User: The target is a DUF4440 domain-containing protein: MKTLTVALILIASFCSYTAAEAQIDTTSYPTERQQIRALMRQRRPSEPIDCSDFIAVGPKGDISFSHKEWLAVQAKEKLVFKSVRALPGHEFIRIYDGTMAVVNFLAEVQLVVDDRDLAIKVRRLEVYHKEPTGWCRVAGQGTEVDEKLFPVKSN

The starting minibinder is: GFFLNLNFNIDPDDDIEMYFKIYENDDGNIVVVVRYKDGDLTYTYYIVYDEDGDIIYEKKIIKPT

Here is the predicted structure of the unmutated complex.
């Protein structure tokens, strides 16, 4: 009697993969990391944190090449930000060569546009560069999070 | 959609809610108003920029919340 049939039954049991969790470096360059956080906490609105070659991309796909140009665009939009608050647990600061920082974070935003109240979430990407005079922001862009259209898994 | 390019940063560990408004006044100058609460105090900044982007007026107001 040939027993060839028994070998095919045992294959279906391997359902679990244990994936190693990806690690994001949160500890290297501790001095530079503290400098970026101090810049992010700076509470003097008349002292811009932007580099002279700052580029911002707006929600219409528009581009501003300076802090001054960005202010002029914002003034024409007549936006009121009633509340802007960063959400804990969503900040990532990645530092390369001690001279470039890529920052991601998530913010809750309550704003008024055309007399309508809106409550949105914005996922931010900001890039910082260390110049001889200190750190400044070279790029800023945000993406509105549409959880109804694109449900988001927690990772 | 909207995104934020602010003169000041938001830090998740700081738990501070920021109000701000940017508009053009009747003189054609750009006005920036920033308000936030920190502890028992409310901070308000009022900044006026001329057409060249230079600050021509700045006032900081600190009041009890």
């Amino acid at each position: 009697m040939k027993t060839l049939t028994v070998a095919l039954i045992l294959i279906a049991s391997f359902c679990s993969y244990t994936a190693a969790e990806a690690q994001i470096d949160t500890t290297s360059y501790p001095t530079e990391r503290q400098q970026i956080r101090a810049l992010m906490r700076q509470r003097r609105p008349s002292e811009p944190i932007d580099c002279s070659d700052f580029i911002a991309v707006g929600p219409k796909g528009d581009i501003s090449f300076s802090h001054k140009e960005w202010l002029a665009v914002q003034a024409k939009e007549k936006l009121v930000f009633k509340s802007v608050r960063a959400l804990p647990g969503h900040e990532f600061i990645r530092i390369y060569d001690g001279t470039m920082a890529v920052v991601n974070f998530l913010a809750e935003v309550q704003l008024v546009v055309d007399d309508r109240d809106l409550a949105i979430k914005v996922r931010r990407l900001e890039v910082y560069h260390k110049e001889p005079t200190g750190w400044c922001r070279v790029a800023g862009q945000g993406t509105e999070v549409d959880e109804k259209l694109f449900p988001v898994k927690s990772n | 959609g909207f995104f934020l390019n602010l003169n000041f940063n938001i830090d998740p560990d700081d738990d501070i809610e920021m109000y701000f408004k940017i508009y053009e006044n009747d003189d054609g100058n750009i006005v920036v108003v920033v308000r936030y609460k920190d502890g028992d105090l409310t901070y308000t900044y009022y900044i006026v920029y001329d057409e060249d982007g230079d600050i021509i007026y700045e006032k900081k107001i600190i009041k009890p919340t």

Where do they meet?

Expert: The binder's N-terminal loop runs across target Trp70, Phe81 and Arg124, and its aspartates meet target Arg37, Arg41 and Arg43. Its first strand pairs with the target strand bearing Phe81 and Val84. All structures and outcomes here are computed, not measured, and each effect comes from comparing predicted interfaces.

User: What is your best estimate for a binder with valine in place of Leu6 and leucine in place of Tyr23?

Expert: Binding is preserved, by this estimate. Leu6 makes a backbone hydrogen bond to target Arg137, whereas valine bonds to target Arg124 and rests on Phe81. Either residue at binder position 23 only grazes target Ala75. The starting design remains the current lead.

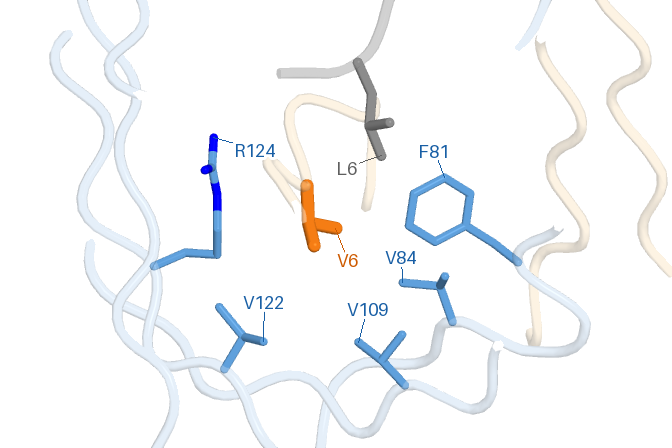
Valine in place of Leu6 near target Phe81 and Arg124, with the old side chain overlaid in gray, the new one orange and target residues blue. Here and below, any dashes link polar atoms that lie close in one sampled model; a bond that most other predictions lack is treated as absent in the text.

User: Does predicted binding rise with valine in place of Ile22?

Expert: No, it stays about flat. Valine trades target Trp70 for Leu71 while keeping Gln74 and Ala75, apparently an even exchange. It is not carried forward.

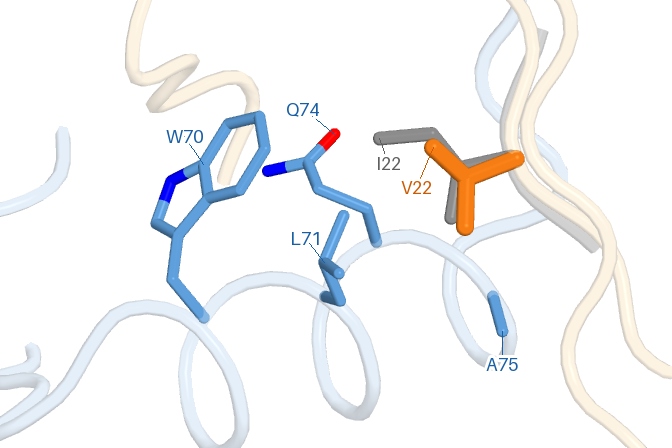
Valine in place of Ile22, beside target Trp70, Leu71, Gln74 and Ala75.

User: Would isoleucine in place of Phe3 and arginine in place of Pro12 help or hurt?

Expert: Hurt, the prediction says. Phe3 lies against target Pro59 and Arg124, and Pro12 against target Ala86 and Glu91. The mutant cannot be placed reliably, so its contacts offer no explanation.

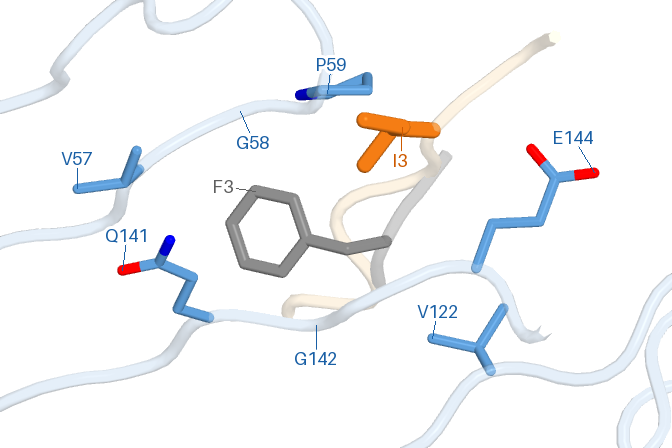
Isoleucine in place of Phe3, overlaid on the earlier pose near target Pro59 and Val122.

User: How do you estimate threonine in place of Ile22 and leucine in place of Ile55 affect binding?

Expert: They preserve it, by this estimate. Threonine loses target Trp70 but keeps Gln74 and Ala75, and leucine still meets target Ser46. Both positions seem tolerant of modest changes, and the current lead stands.

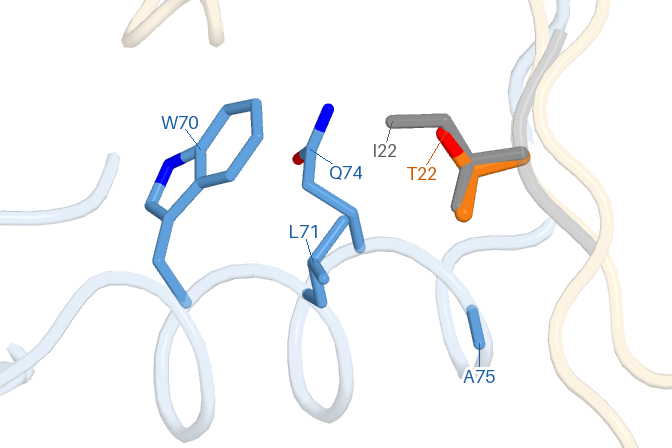
Threonine in place of Ile22, near target Trp70, Gln74 and Ala75.

User: Does computed binding rise with arginine in place of Asn5 and threonine in place of Ile16?

Expert: Yes, it rises, and this becomes the current lead. Asn5 touches target Phe54 and Trp70. Arginine keeps Trp70, reaches target Gly58, Pro59 and Val73, and forms salt bridges with Asp62 and Glu77. Threonine largely gives up target Arg43. Neighbouring loop contacts change too, so neither substitution earns sole credit.

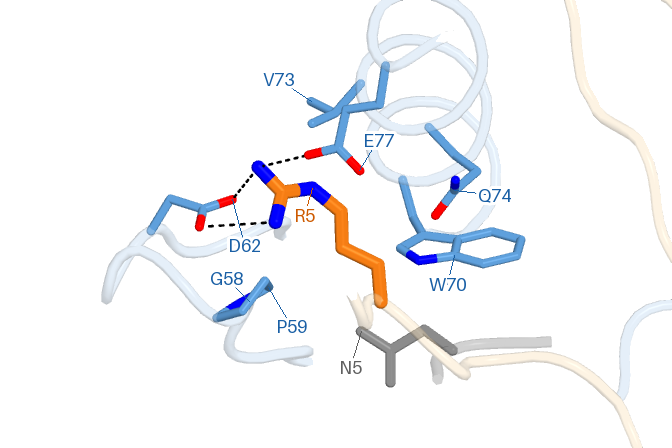
Arginine in place of Asn5, near target Asp62, Trp70 and Glu77.

User: Would methionine in place of Phe2 and aspartate in place of Tyr45 help or hurt?

Expert: Hurt, as modelled. Methionine gains target Leu79 and Val113 where Phe2 makes little contact, but aspartate nearly loses the tyrosine's hold on target Arg44 and Pro45. Binder Phe3 also surrenders target Leu79 and Val113, so the methionine may add little overall.

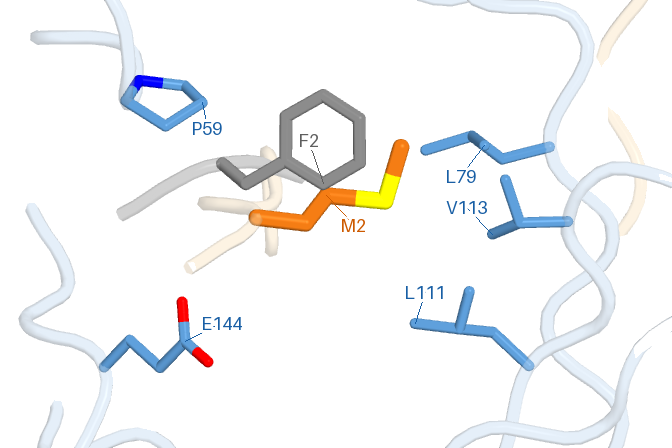
Methionine in place of Phe2, near target Leu79, Val113 and Glu144.

User: What is your estimate for proline in place of Leu6?

Expert: It weakens predicted binding. In the current lead, leucine nestles among target Phe81, Val84, Val122 and Arg124, with a backbone hydrogen bond to Arg124. Proline merely brushes target Gln74, and the binder shifts. Its short, rigid ring probably suits this hydrophobic pocket poorly.

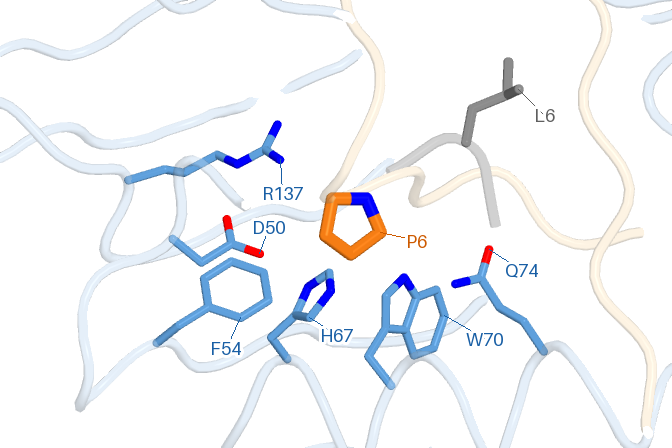
Proline in place of Leu6, with target Phe54, Trp70 and Gln74.

User: Does modelled binding rise with histidine in place of Asn7 and tryptophan in place of Asn9?

Expert: No, it falls. Asn7 hydrogen-bonds to target Asp50 and Arg137, and Asn9 to the backbone of target Gln42. Histidine instead touches target Phe105, and tryptophan target Met40 and Arg41. That packing apparently cannot replace the polar bonds.

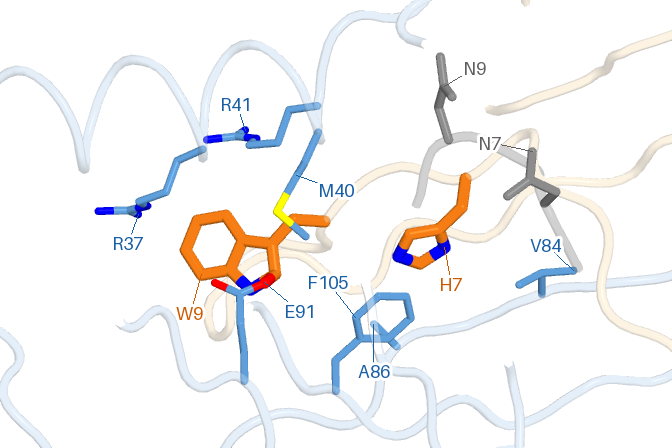
Histidine in place of Asn7 and tryptophan in place of Asn9, near target Met40, Arg41 and Phe105.

User: Would phenylalanine in place of Leu4, with isoleucine in place of both Pro12 and Gly53, help or hurt?

Expert: Help, by prediction, and all three enter the current lead. Phenylalanine keeps target Phe81, Ile120 and Val122, exchanging Val109 for Leu79 and Leu111. Ile12 adds target Arg37 and Ile93, and Ile53 leans on target Lys68, which glycine scarcely reaches. More buried nonpolar surface is a plausible reason, though the contributions cannot be separated.

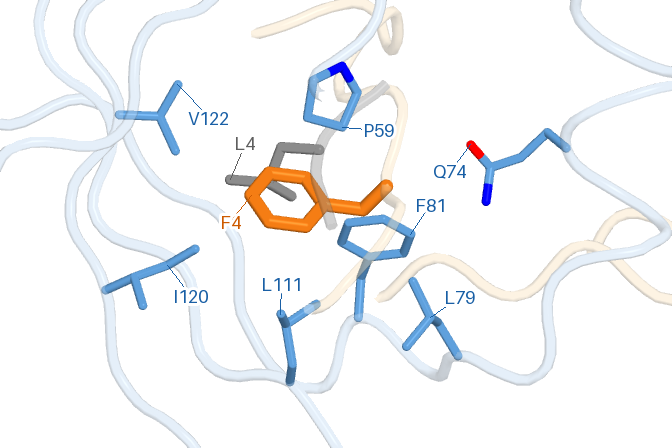
Phenylalanine in place of Leu4, among target Leu79, Phe81, Leu111 and Ile120.

User: On this background, what do you estimate for proline in place of Leu6?

Expert: Weaker binding, by this estimate. Of leucine's target partners Phe81, Val84, Val109 and Arg124, proline retains only Phe81, likely leaving the pocket underfilled.

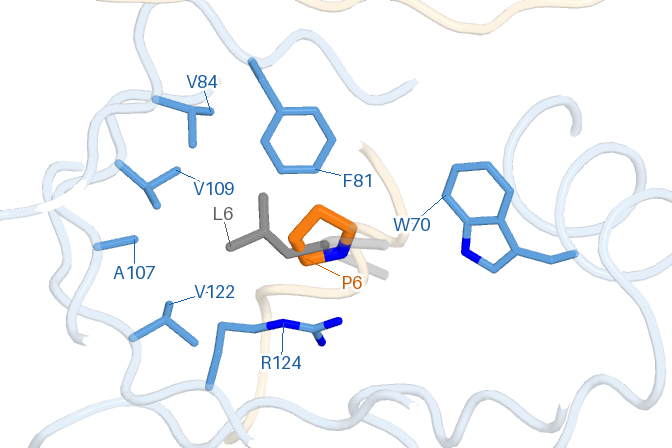
Proline in place of Leu6, near target Phe81, Val109 and Arg124.

User: Does expected binding rise with proline in place of both Leu6 and Glu17?

Expert: No, it falls. Pro6 keeps the backbone bond to target Arg124 but loses leucine's packing, while Pro17 only skims target Arg85, where glutamate rests. The backbone bond alone seems insufficient.

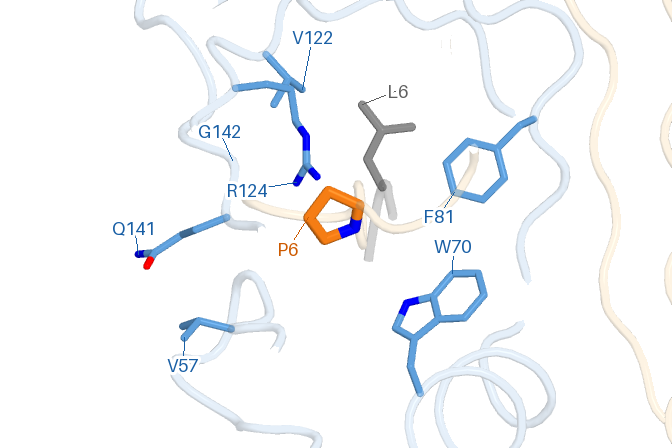
Proline in place of Leu6, with target Phe81, Val122 and Arg124.

User: Would isoleucine in place of Phe8 and leucine in place of Tyr45 help or hurt?

Expert: Hurt badly, in the prediction. Isoleucine keeps target Trp70 and swaps Phe81 for Val84, while leucine retains target Arg44 and Pro45. Binder positions 7 and 8 lose backbone bonds to target Arg137, and binder Asp15 loses its salt bridge to target Arg85. Isoleucine's branching near the backbone may disturb the loop, but its effect is not isolated.

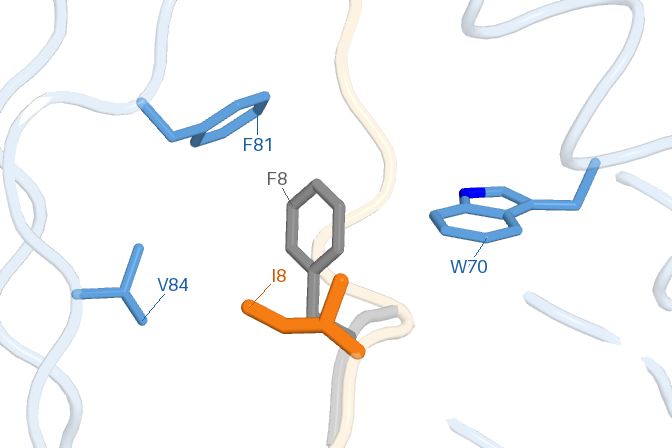
Isoleucine in place of Phe8, beside target Trp70, Phe81 and Val84.

User: What is your estimate for asparagine in place of Arg5?

Expert: It strengthens predicted binding, so the original residue returns to the current lead. A hydrogen bond replaces the salt bridge to target Asp62, and backbone bonds to target Trp70 and Gln74 persist. The contacts do not clearly explain the gain, but the charge appears unnecessary in this background.

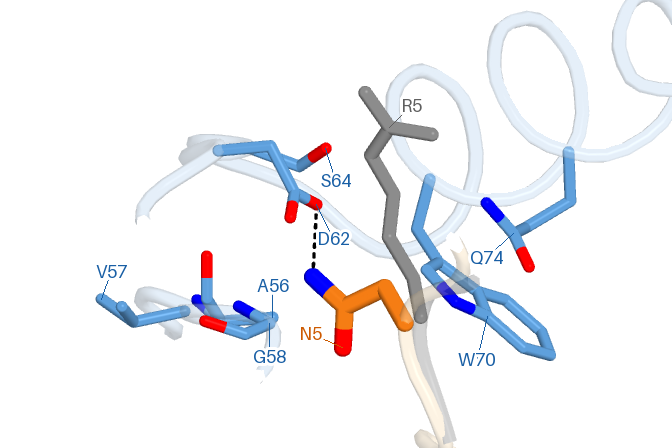
Asparagine in place of Arg5, near target Asp62, Trp70 and Gln74.

User: Does predicted binding rise with tyrosine in place of Phe2 and aspartate in place of Asn5?

Expert: No, it falls. Tyrosine leaves the patch Phe2 occupies on target Leu79, Val113 and Leu118. Aspartate holds target Trp70 but loses the bonds to Asp62 and Gln74. Repulsion from target Asp62 could contribute, as could a hydroxyl ill suited to that nonpolar patch.

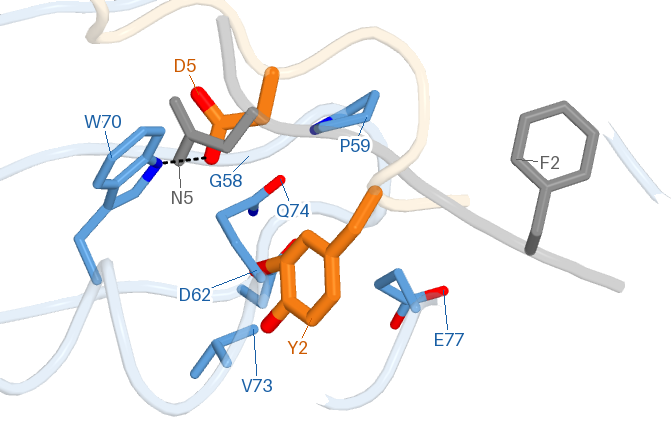
Aspartate in place of Asn5 and tyrosine in place of Phe2, with target Pro59, Asp62 and Trp70.

User: Would phenylalanine in place of Leu6 and leucine in place of Glu58 help or hurt?

Expert: Hurt greatly, as computed. Leu6 fills the pocket at target Phe81, and Glu58 hydrogen-bonds to target Ser46. No dependable arrangement emerges for the mutant, so crowding by the ring and loss of that bond are only conjectures.

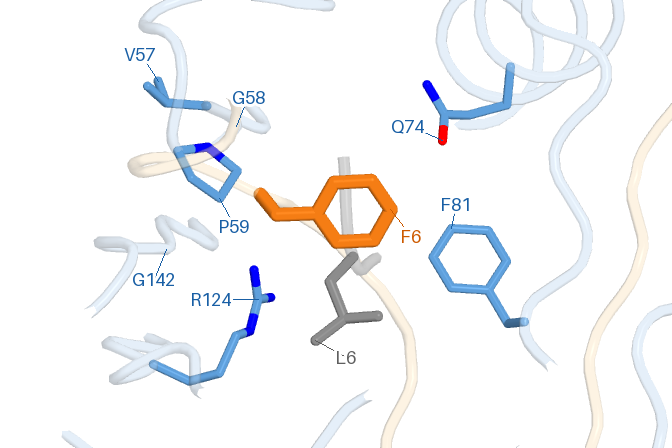
Phenylalanine in place of Leu6, overlaid on the earlier pose near target Phe81 and Arg124.

User: With binder Asn5 restored, what do you estimate for proline in place of Leu6?

Expert: Much weaker binding, by this estimate. Proline retains target Phe81, Val109, Val122 and the Arg124 backbone bond, so local contacts explain little. Binder Phe2 loses target Leu79 and Val113, suggesting that proline's constraint spreads along the loop.

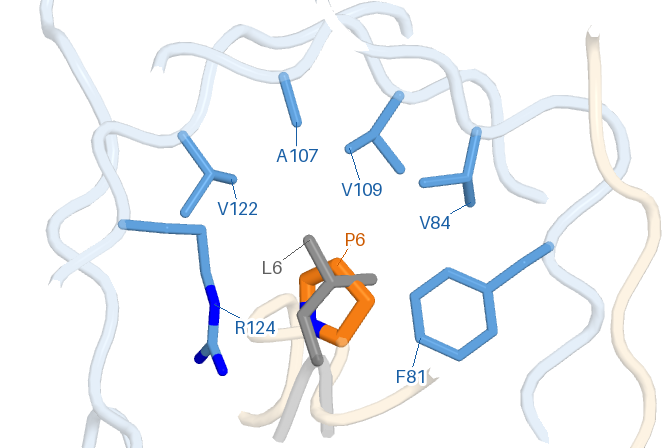
Proline in place of Leu6, among target Phe81, Val109 and Val122.

User: Does computed binding rise with phenylalanine in place of Asn5 and alanine in place of Ile53?

Expert: No, it falls sharply. The ring touches more of the target, including Val57, Pro59 and Val73, but forfeits hydrogen bonds to target Asp62 and Trp70. Binder Phe3 also loses target Asp62 and Glu77, while alanine still meets target Lys68. Polar fit may matter more than bulk at position 5.

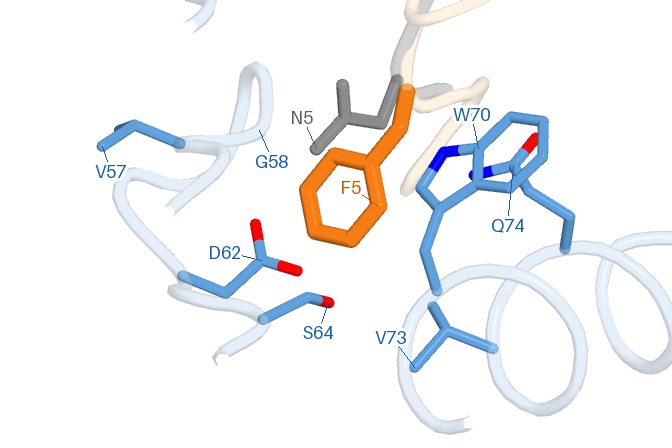
Phenylalanine in place of Asn5, near target Asp62, Trp70 and Val73.

User: Would proline in place of Asn7 and glutamate in place of Asp15 help or hurt?

Expert: Hurt, as modelled. Proline touches target Phe81 but lacks asparagine's bonds to target Asp50 and Arg137. Glutamate maintains the salt bridge to target Arg85, making proline the likelier cause.

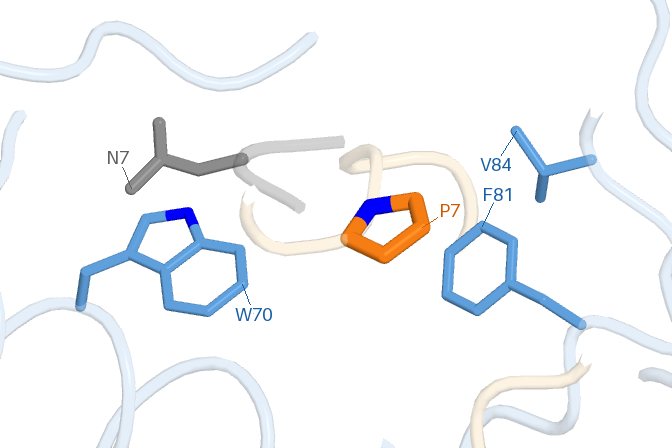
Proline in place of Asn7, near target Trp70, Phe81 and Val84.

User: What is your estimate for methionine in place of Phe8 and tyrosine in place of Phe20?

Expert: Stronger binding, by this estimate, and both are kept. Methionine retains target Trp70 and Phe81 and adds Val84, despite losing a backbone bond to Arg137. Tyrosine preserves the strand pairing with target Phe81 and the packing on Val84. Flexible methionine may fit more snugly, though either substitution could be responsible.

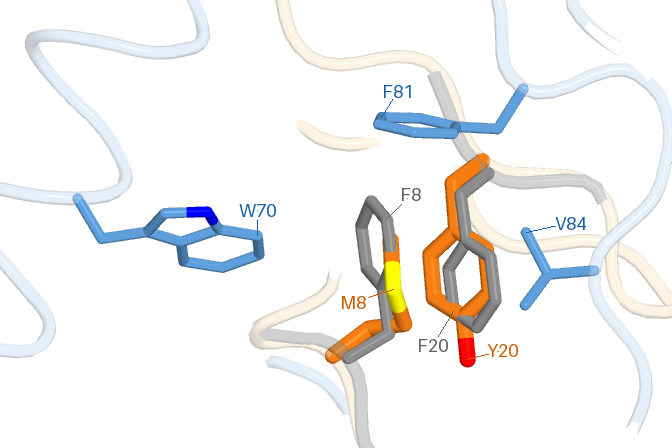
Methionine in place of Phe8 and tyrosine in place of Phe20, beside target Trp70, Phe81 and Val84.

User: Which design is best overall?

Expert: That last mutant, which has a confidently modelled interface and is predicted to bind far better than the start. It carries Phe4, Met8, Ile12, Thr16, Tyr20 and Ile53: GFFFNLNMNIDIDDDTEMYYKIYENDDGNIVVVVRYKDGDLTYTYYIVYDEDIDIIYEKKIIKPT

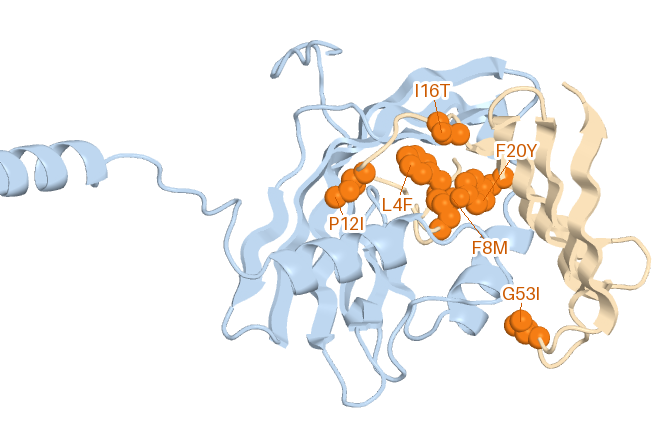
The final complex, with the target pale blue, the binder pale orange and side chains that differ from the start as orange spheres.

User: What does this target want from a binder?

Expert: The predictions favor a loop that alternates nonpolar and polar residues. Binder Phe4, Leu6 and Met8 cover the hydrophobic surface around target Phe81, while asparagines at binder positions 5, 7 and 9 hydrogen-bond to target Asp62, Asp50, Arg137 and the Gln42 backbone.

They also favor hydrophobic side chains at binder positions 2 and 12, aspartates facing target Arg37, Arg41, Arg43 and Arg85, and a paired strand with an aromatic residue at binder position 20. Binder positions 22, 23 and 55 tolerate the changes tried.

The clearest thing to avoid is proline at binder position 6. On evidence from combined substitutions only, the predictions also disfavor phenylalanine at 5 or 6, aspartate at 5, isoleucine at 8, and replacing binder Asn7 or Tyr45.